User: The target is a transglutaminase from Spirochaetia.

Target sequence: MKIMQSLDSYLLSTYYFDHDSASVLKFIEECTSPDNSPLEKLKEFYLGVRDKIRYNPYVVADSKESYRASKIAESKQNYCIPKSLLFAAGARTLGFPSKIGFADVVNHLASERLIKVLGTTTFAYHGYAEILIDGNWIKATPVFDQDLCRKFGVEPLDFDGTRDNVFHSFDGKGKKFMEYVNQRGVFDDFPFEFVIQGLKDFYPDVFGKSLKGDLRNEKPAS

Starting binder sequence: MKLSELLKEMLDEQYEIHQINNEAYEVAKEEGDEESLKELMEIHKLMNKAIRKLIKLYERSKK

Modelled complex:
């Protein structure tokens, strides 16, 4: 028997998508103009997540609490999965059905050290949000902040609500920033056990260790 | 066919089966089938190790 998925599941508050929490509401309020439409607030919120939570690939938590949107909203730095989770969760606050997706990518916004530590040029479980806008699922990646992009000589991703912004593309400079490898899945709630186990399996020498580094001071891999 | 083309095909098939495993895991969870959840997580671990190895081979084959 096939059950038609209702849009209500993409608007639900869950343990991870706790978008009715005080910290998520406060984060959105601080990023957005109160007189703007829901869509304009979504664009402002995108920029807030992208730029107010600094990207740091060395901060990878393995507790369930660390993946609650309310906890992520209080963080000063995080990586692709939590940042995308916060955006997807807060989009529900603004009235937009949302999902969280994962893909494996080659990430050229990486240092030689980071690639050596991970043992591959492929970044498993790169997190992104999918937001339903005007009947279309639009992919959004509010991950790499302006400061990091400037230091790596690339343009930050922008979100206009009409087209996907999953990967940094050529921006008149002829240089590909990220390369899609394949899909891991798209979900209406965060599949913690599956994703965290996948990261442990893909990076067996990294998880559970204290990692030090500041990607901004490291030699670019490309 | 070149080795790189075969490795890419193997990777594409592995990612597809991996996503079906995600679906199977969700069904087992909804049914409360604890034994299947355990076995599907083991399959998930094995598939990730295979994908990781295939990616490394594919990357080398393109040089």
């Amino acid at each position: 028997m096939k059950i038609m998925q209702s849009l209500d599941s993409y608007l639900l508050s869950t343990y991870y998508f706790d978008h009715d929490s005080a910290s998520v509401l406060k984060f959105i309020e601080e990023c957005t103009s109160p007189d703007n439409s829901p869509l304009e607030k979504l664009k402002e919120f995108y920029l807030g997540v992208r730029d107010k939570i600094r990207y740091n690939p060395y901060v990878v938590a393995d507790s369930k609490e660390s993946y609650r949107a309310s906890k992520i909203a209080e963080s000063k730095q995080n990586y692709c999965i939590p940042k995308s989770l916060l955006f997807a969760a807060g989009a529900r606050t603004l009235g937009f059905p949302s999902k969280i997706g994962f893909a494996d990518v080659v990430n050229h916004l990486a240092s030689e050290r980071l690639i050596k530590v991970l043992g591959t040029t492929t970044f498993a479980y790169h997190g992104y949000a999918e937001i339903l806008i005007d009947g279309n699922w639009i992919k959004a990646t509010p991950v790499f902040d302006q400061d990091l992009c400037r230091k790596f000589g690339v343009e930050p991703l922008d979100f206009d609500g009409t087209r996907d912004n999953v990967f940094h593309s050529f921006d008149g400079k002829g240089k590909k920033f990220m390369e899609y490898v394949n899909q891991r899945g798209v979900f209406d709630d965060f599949p913690f056990e599956f994703v965290i186990q996948g990261l442990k399996d893909f990076y067996p020498d990294v998880f559970g260790k204290s990692l030090k580094g500041d990607l901004r001071n490291e030699k670019p891999a490309s | 066919m070149k080795l790189s083309e075969l490795l890419k095909e193997m990777l594409d098939e592995q990612y597809e089966i991996h996503q079906i495993n995600n679906e199977a895991y969700e069904v087992a969870k909804e049914e409360g089938d604890e034994e299947s959840l355990k076995e599907l997580m083991e399959i998930h671990k094995l598939m990730n190790k295979a994908i990781r190895k295939l990616i490394k081979l594919y990357e080398r084959s393109k040089k």

Expert: All structures and binding outcomes here are computational estimates, and none has been measured.

User: What happens with methionine in place of Asp12 and arginine in place of Gln19, both in the binder's first helix?

Expert: Predicted affinity falls. In the parent, Asp12 hydrogen-bonds to the target's Asn182, and Gln19 to the backbone of its Gln183. The mutant has no reliable pose, so its contacts cannot explain the decline. The starting design remains the parent.

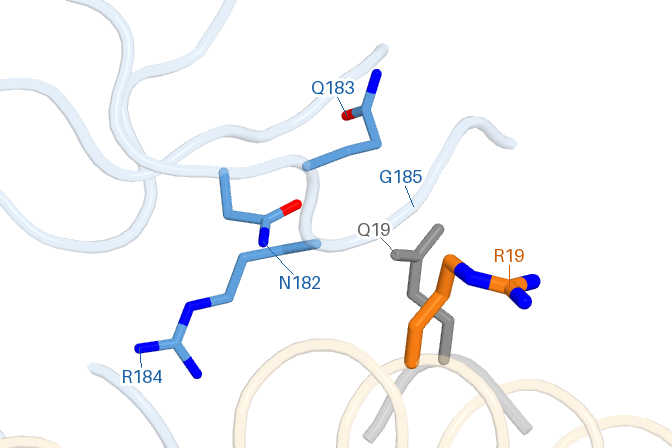
Arginine in place of Gln19 near target Asn182, Gln183 and Arg184, with the old side chain gray, the new one orange and target residues blue. Throughout, dashed lines are the polar contacts of just the one model drawn; a bond that most other predictions lack is treated as absent in the text.

User: What about asparagine in place of His18 and aspartate in place of Asn22?

Expert: The modelled interaction is about as strong as before. Asn18 keeps histidine's hydrogen bond to target Arg184 but not the one to Tyr125. Asp22 still rests on the target's Phe194 but loses the bond to Arg184's backbone. A new salt bridge from binder Lys29 to target Glu193 may compensate. The parent stays.

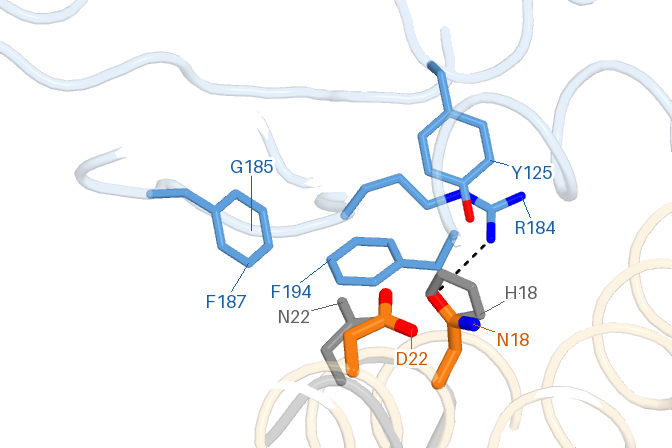
Asparagine in place of His18 and aspartate in place of Asn22, with target Tyr125, Arg184 and Phe194.

User: In the second helix, how about leucine in place of Asn48 and arginine in place of Glu59?

Expert: The modelled interface deteriorates sharply, and the pair is dropped. Asn48 hydrogen-bonds to target Arg184 and lies against Asp201, while Glu59 has no consistent partner. Leucine cannot make that bond and may suit those charged neighbours poorly, though the mutant's pose is too uncertain to confirm it.

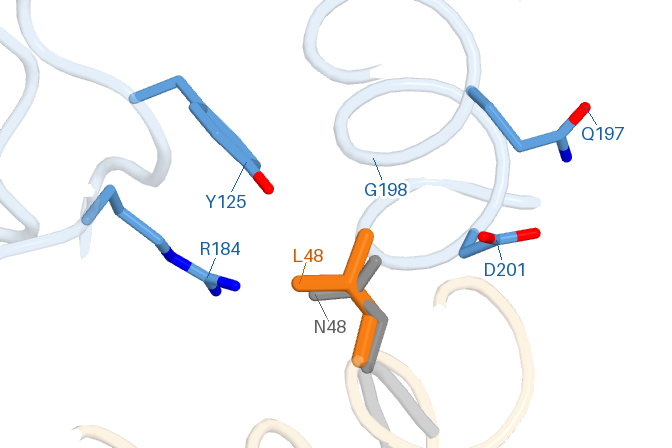
Leucine in place of Asn48, overlaid on the parent's pose, beside target Arg184 and Asp201.

User: And tyrosine in place of Met41 with phenylalanine in place of Arg52?

Expert: This mutant is inferior by the score and is set aside. Met41 nestles against target Glu193, Phe194 and Gln197, and Arg52 hydrogen-bonds to the backbone of target Phe202. Rigid rings might fit less well than these flexible chains, but no dependable pose emerges.

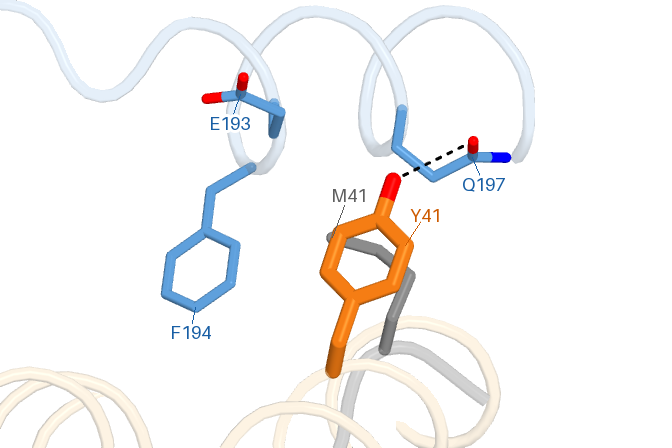
Tyrosine in place of Met41, near target Glu193, Phe194 and Gln197.

User: What does proline in place of Asp12 do, together with glutamate in place of Tyr25?

Expert: They are predicted to diminish binding greatly, so neither is kept. The mutant cannot be placed with confidence. Proline may distort the first helix, while glutamate replaces a ring lying on target Phe194 with a negative charge near Glu193.

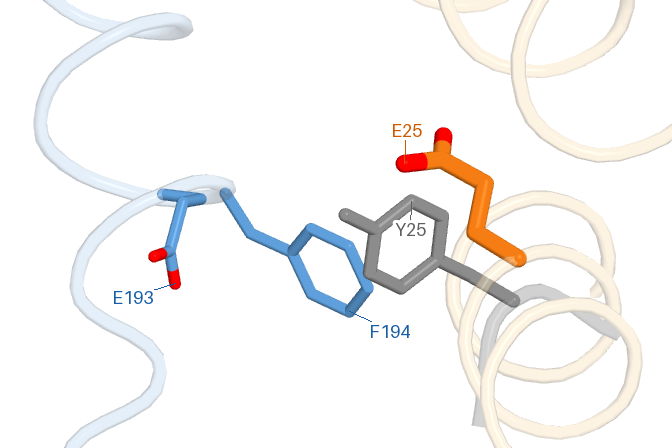
Glutamate in place of Tyr25, beside target Glu193 and Phe194.

User: Next is tyrosine in place of Asn22, with lysine in place of Arg52.

Expert: Predicted affinity rises substantially, and this mutant becomes the parent. Tyr22 gives up asparagine's backbone hydrogen bond but spreads across the target's Phe187, Pro191 and Phe194. Lys52 preserves the bond to target Phe202's backbone while losing contact with Pro204. Binder Asn21 now meets Phe194, and Lys29 pairs with target Glu193. Covering a hydrophobic patch with a ring is the likeliest explanation, although neither substitution is assessed alone.

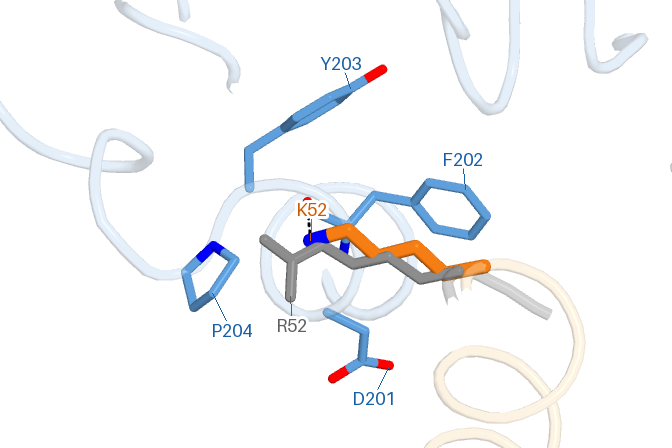
Lysine in place of Arg52, near target Asp201, Phe202 and Pro204.

User: How does tryptophan in place of Tyr22 fare with proline in place of Lys29?

Expert: The modelled interaction gets weaker, so the parent stands. Tryptophan covers the same target patch as tyrosine, but binder Asn21 and Tyr25 come away from target Phe194. Proline removes the salt bridge to Glu193 and may disturb the helix. Either substitution could be responsible.

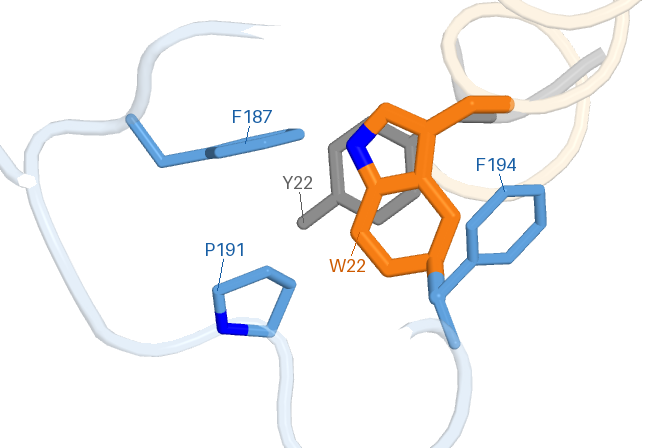
Tryptophan in place of Tyr22, with target Phe187, Pro191 and Phe194.

User: What about tyrosine in place of Asn21 and serine in place of Asn48?

Expert: By the score, the mutant is far inferior, and it is discarded. Tyr21 only grazes target Phe194, which asparagine sat against. In this parent, Asn48 hydrogen-bonds to both Arg184 and Asp201 of the target, and serine seems too short to span them. The binder also shifts, separating its Tyr15 from target Asp104.

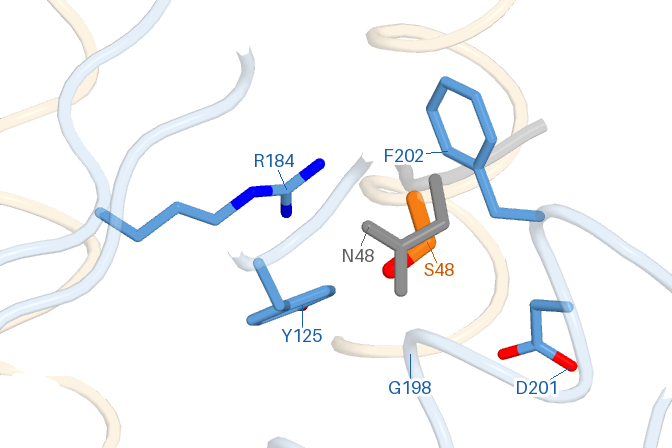
Serine in place of Asn48, among target Arg184, Gly198, Asp201 and Phe202.

User: Suppose we take glutamate in place of Lys29 and glutamine in place of Asn48.

Expert: Predicted affinity falls steeply, leaving the parent unchanged. Glu29 cannot form lysine's salt bridge with target Glu193. Gln48 still bonds to target Arg184 but loses the hydrogen bond to Asp201 and the contact with Phe202. With leucine and serine also in much poorer mutants, asparagine's length and polarity appear well matched here, though each case includes a second substitution.

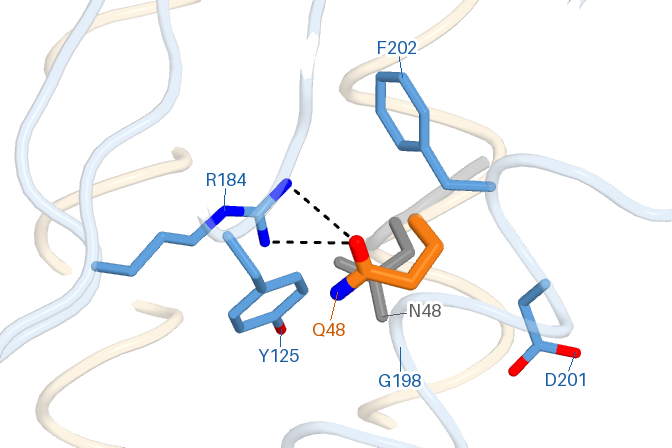
Glutamine in place of Asn48, near target Arg184, Gly198, Asp201 and Phe202.

User: And tyrosine in place of Asp12 with alanine in place of Ile51?

Expert: The modelled interface is about as good as the parent's, which is retained. Tyr12 loses the hydrogen bond to target Asn182, and Ala51 merely brushes Phe202, where isoleucine rested. Binder Tyr15 leaves target Asp104, while Lys8 gains a salt bridge to target Glu179. Neither Asp12 nor Ile51 seems indispensable.

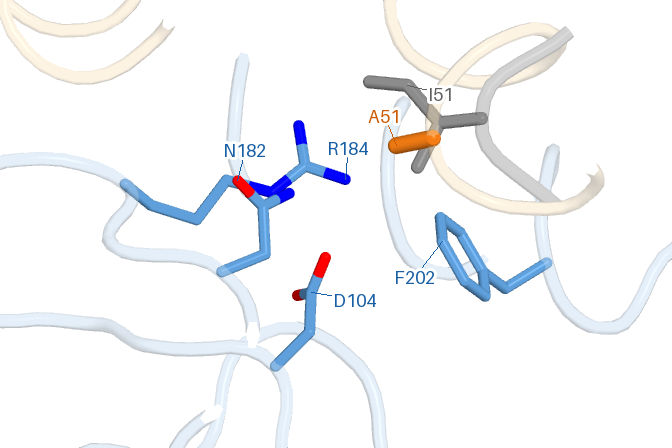
Alanine in place of Ile51, with target Asp104, Asn182, Arg184 and Phe202.

User: What comes of arginine in place of Gln19 and threonine in place of Ile51?

Expert: The pair is predicted to boost binding and gives the new parent. Arg19 keeps the hydrogen bond to target Gln183's backbone and adds one to Asn182, plausibly through its longer reach. Thr51 hardly meets target Phe202, and binder His18 loses its bond to target Tyr125. Arginine's extra bond may explain the gain, but Arg19 also appeared in the poorer mutant with Met12, so context seems to matter.

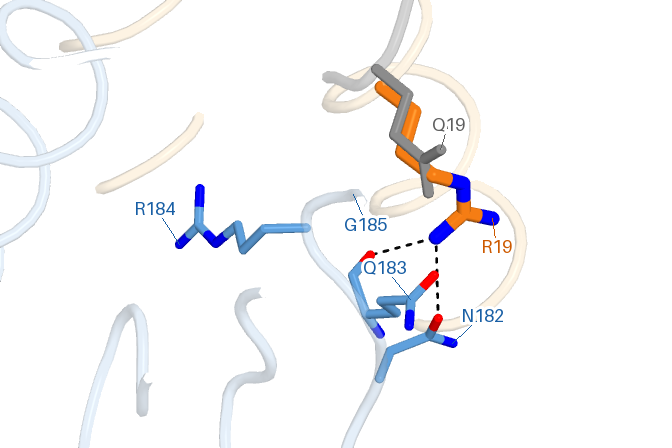
Arginine in place of Gln19, alongside target Asn182, Gln183 and Arg184.

User: How about tryptophan in place of Tyr25 and isoleucine in place of Glu59?

Expert: Predicted affinity holds roughly steady, and the parent carries on. Trp25 stays on target Phe194 and also reaches Glu193. Ile59 keeps glutamate's contact with target Val106 and removes a negative charge near Glu179. Those apparent benefits may be offset as binder Asp12 and Tyr15 lose their hydrogen bonds to target Asn182 and Asp104.

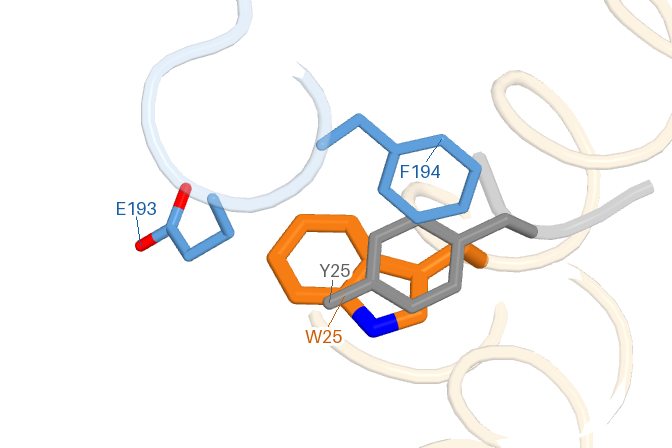
Tryptophan in place of Tyr25, next to target Glu193 and Phe194.

User: Near the binder's ends, what about arginine in place of Lys8 and arginine in place of Lys62?

Expert: The score barely separates this mutant from the parent, so the lysines stay. Arg8 hydrogen-bonds to the backbone of target Val181, which lysine only skimmed. Arg62 preserves the salt bridge to target Glu179, suggesting that either positive side chain serves there.

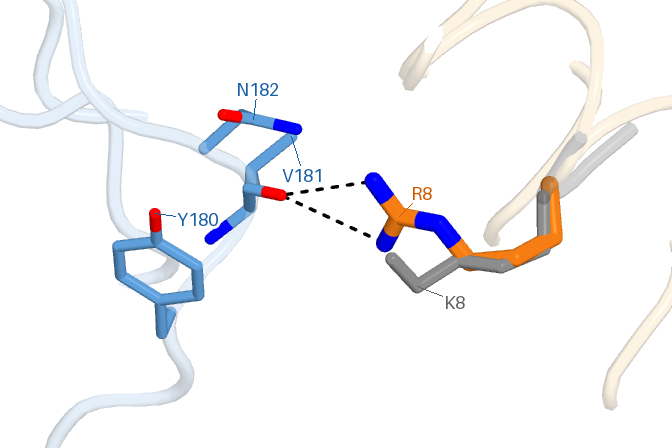
Arginine in place of Lys8, near target Tyr180, Val181 and Asn182.

User: Now consider threonine in place of Asp12 and serine in place of Lys52.

Expert: The modelled interaction gets much weaker, and both are rejected. Thr12 scarcely reaches target Asn182. Ser52 still touches target Phe202 but loses the backbone hydrogen bond that lysine and arginine make. Binder Arg19 loses its hydrogen bonds too. Since other mutants tolerate losing Asp12's bond, the shortened side chain at 52 or the disengaged Arg19 may matter more.

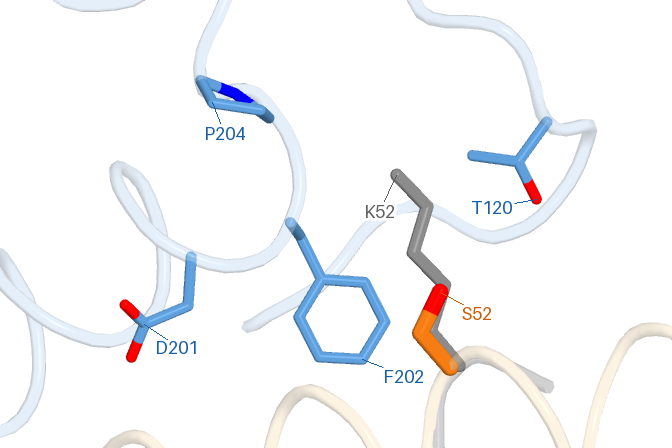
Serine in place of Lys52, with target Asp201, Phe202 and Pro204.

User: What happens with phenylalanine in place of His44 and valine in place of Ile55?

Expert: A large drop in affinity is predicted, so the parent is kept. Phe44 lies against target Phe194 and Gln197 as histidine did, but has no ring nitrogen to bond with Phe194's backbone. The shorter Val55 retains target Thr122 and Val181 but no longer reaches Phe202. Both losses could contribute.

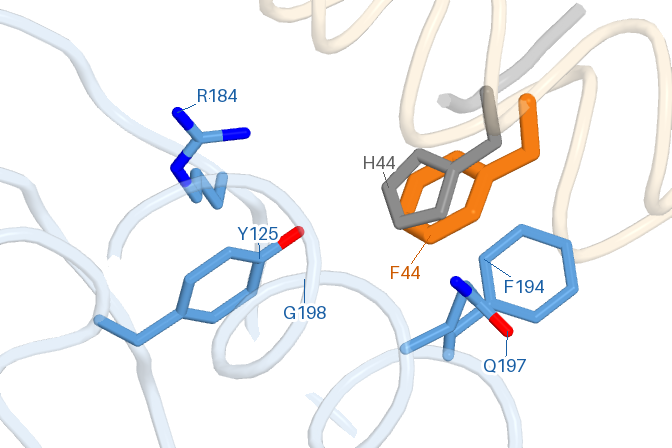
Phenylalanine in place of His44, beside target Phe194, Gln197 and Gly198.

User: And glutamine in place of Tyr15 with methionine in place of His44?

Expert: The modelled interface deteriorates markedly, and neither is carried forward. Tyr15 hydrogen-bonds to target Asp104 and lies across Val181, Asn182 and Arg184, whereas glutamine settles against Gln183 instead. Binder Arg19 also loses its hydrogen bonds. Met44, like phenylalanine, keeps the packing without the backbone bond, which suggests that packing alone is insufficient there.

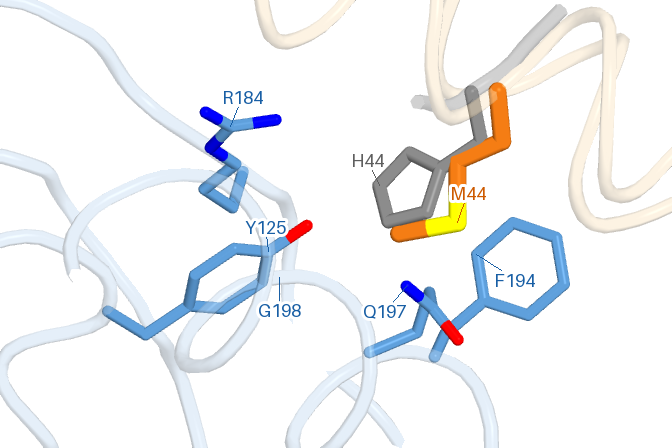
Methionine in place of His44, near target Phe194, Gln197 and Gly198.

User: What about threonine in place of Ile55 and aspartate in place of Glu59?

Expert: These are predicted to diminish binding considerably, and the parent remains. Thr55 keeps target Thr122 but loses the hydrophobic Val181 and Phe202. Asp59 no longer reaches target Val106, and binder Arg19 again loses its hydrogen bonds. As with valine, a smaller side chain at 55 probably fills the site less well.

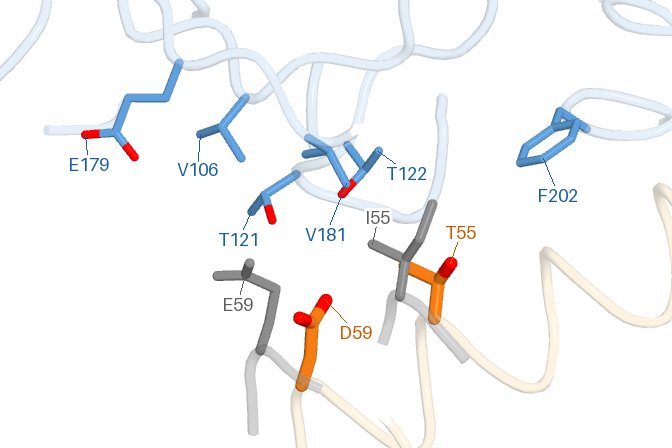
Threonine in place of Ile55 and aspartate in place of Glu59, with target Val106, Thr122, Val181 and Phe202.

User: Which design is best overall?

Expert: The one carrying Arg19, Tyr22, Thr51 and Lys52. It is far superior to the start by the score, and its interface is predicted with confidence.

Final sequence: MKLSELLKEMLDEQYEIHRINYEAYEVAKEEGDEESLKELMEIHKLMNKATKKLIKLYERSKK

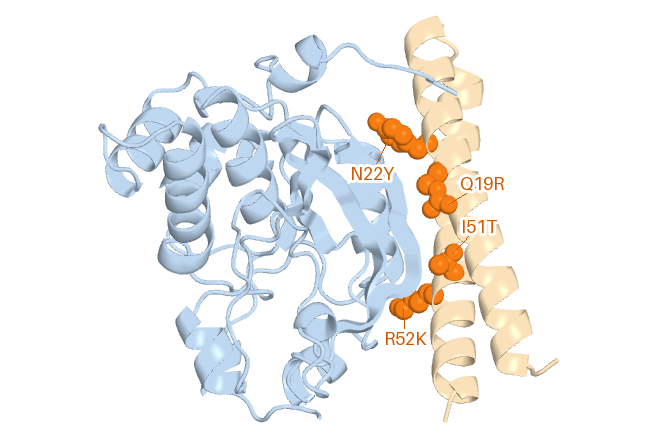
The final complex, with the target pale blue, the binder pale orange and side chains that differ from the start as orange spheres.

User: What does this target want from a binder?

Expert: The predictions favor an aromatic ring at binder position 22, preferably tyrosine, over the target's Phe187, Pro191 and Phe194, with another ring at 25. They also favor Tyr15 across the target's strands and isoleucine at 55 against Val181 and Phe202.

Among polar contacts, they favor Asn48 between target Arg184 and Asp201, and side chains that bond to the target's backbone: His44 to Phe194, lysine or arginine at 52 to Phe202, and Arg19 to Gln183, with a further bond to Asn182. Positive charges at binder positions 29 and 62 complement target Glu193 and Glu179, while position 51 appears tolerant of smaller residues.

They disfavor proline in the first helix, acidic residues facing Glu193, nonpolar replacements at 44, the replacements tried at 48, and short side chains at 52 or 55. Because the substitutions all come in pairs, each of these preferences is an inference.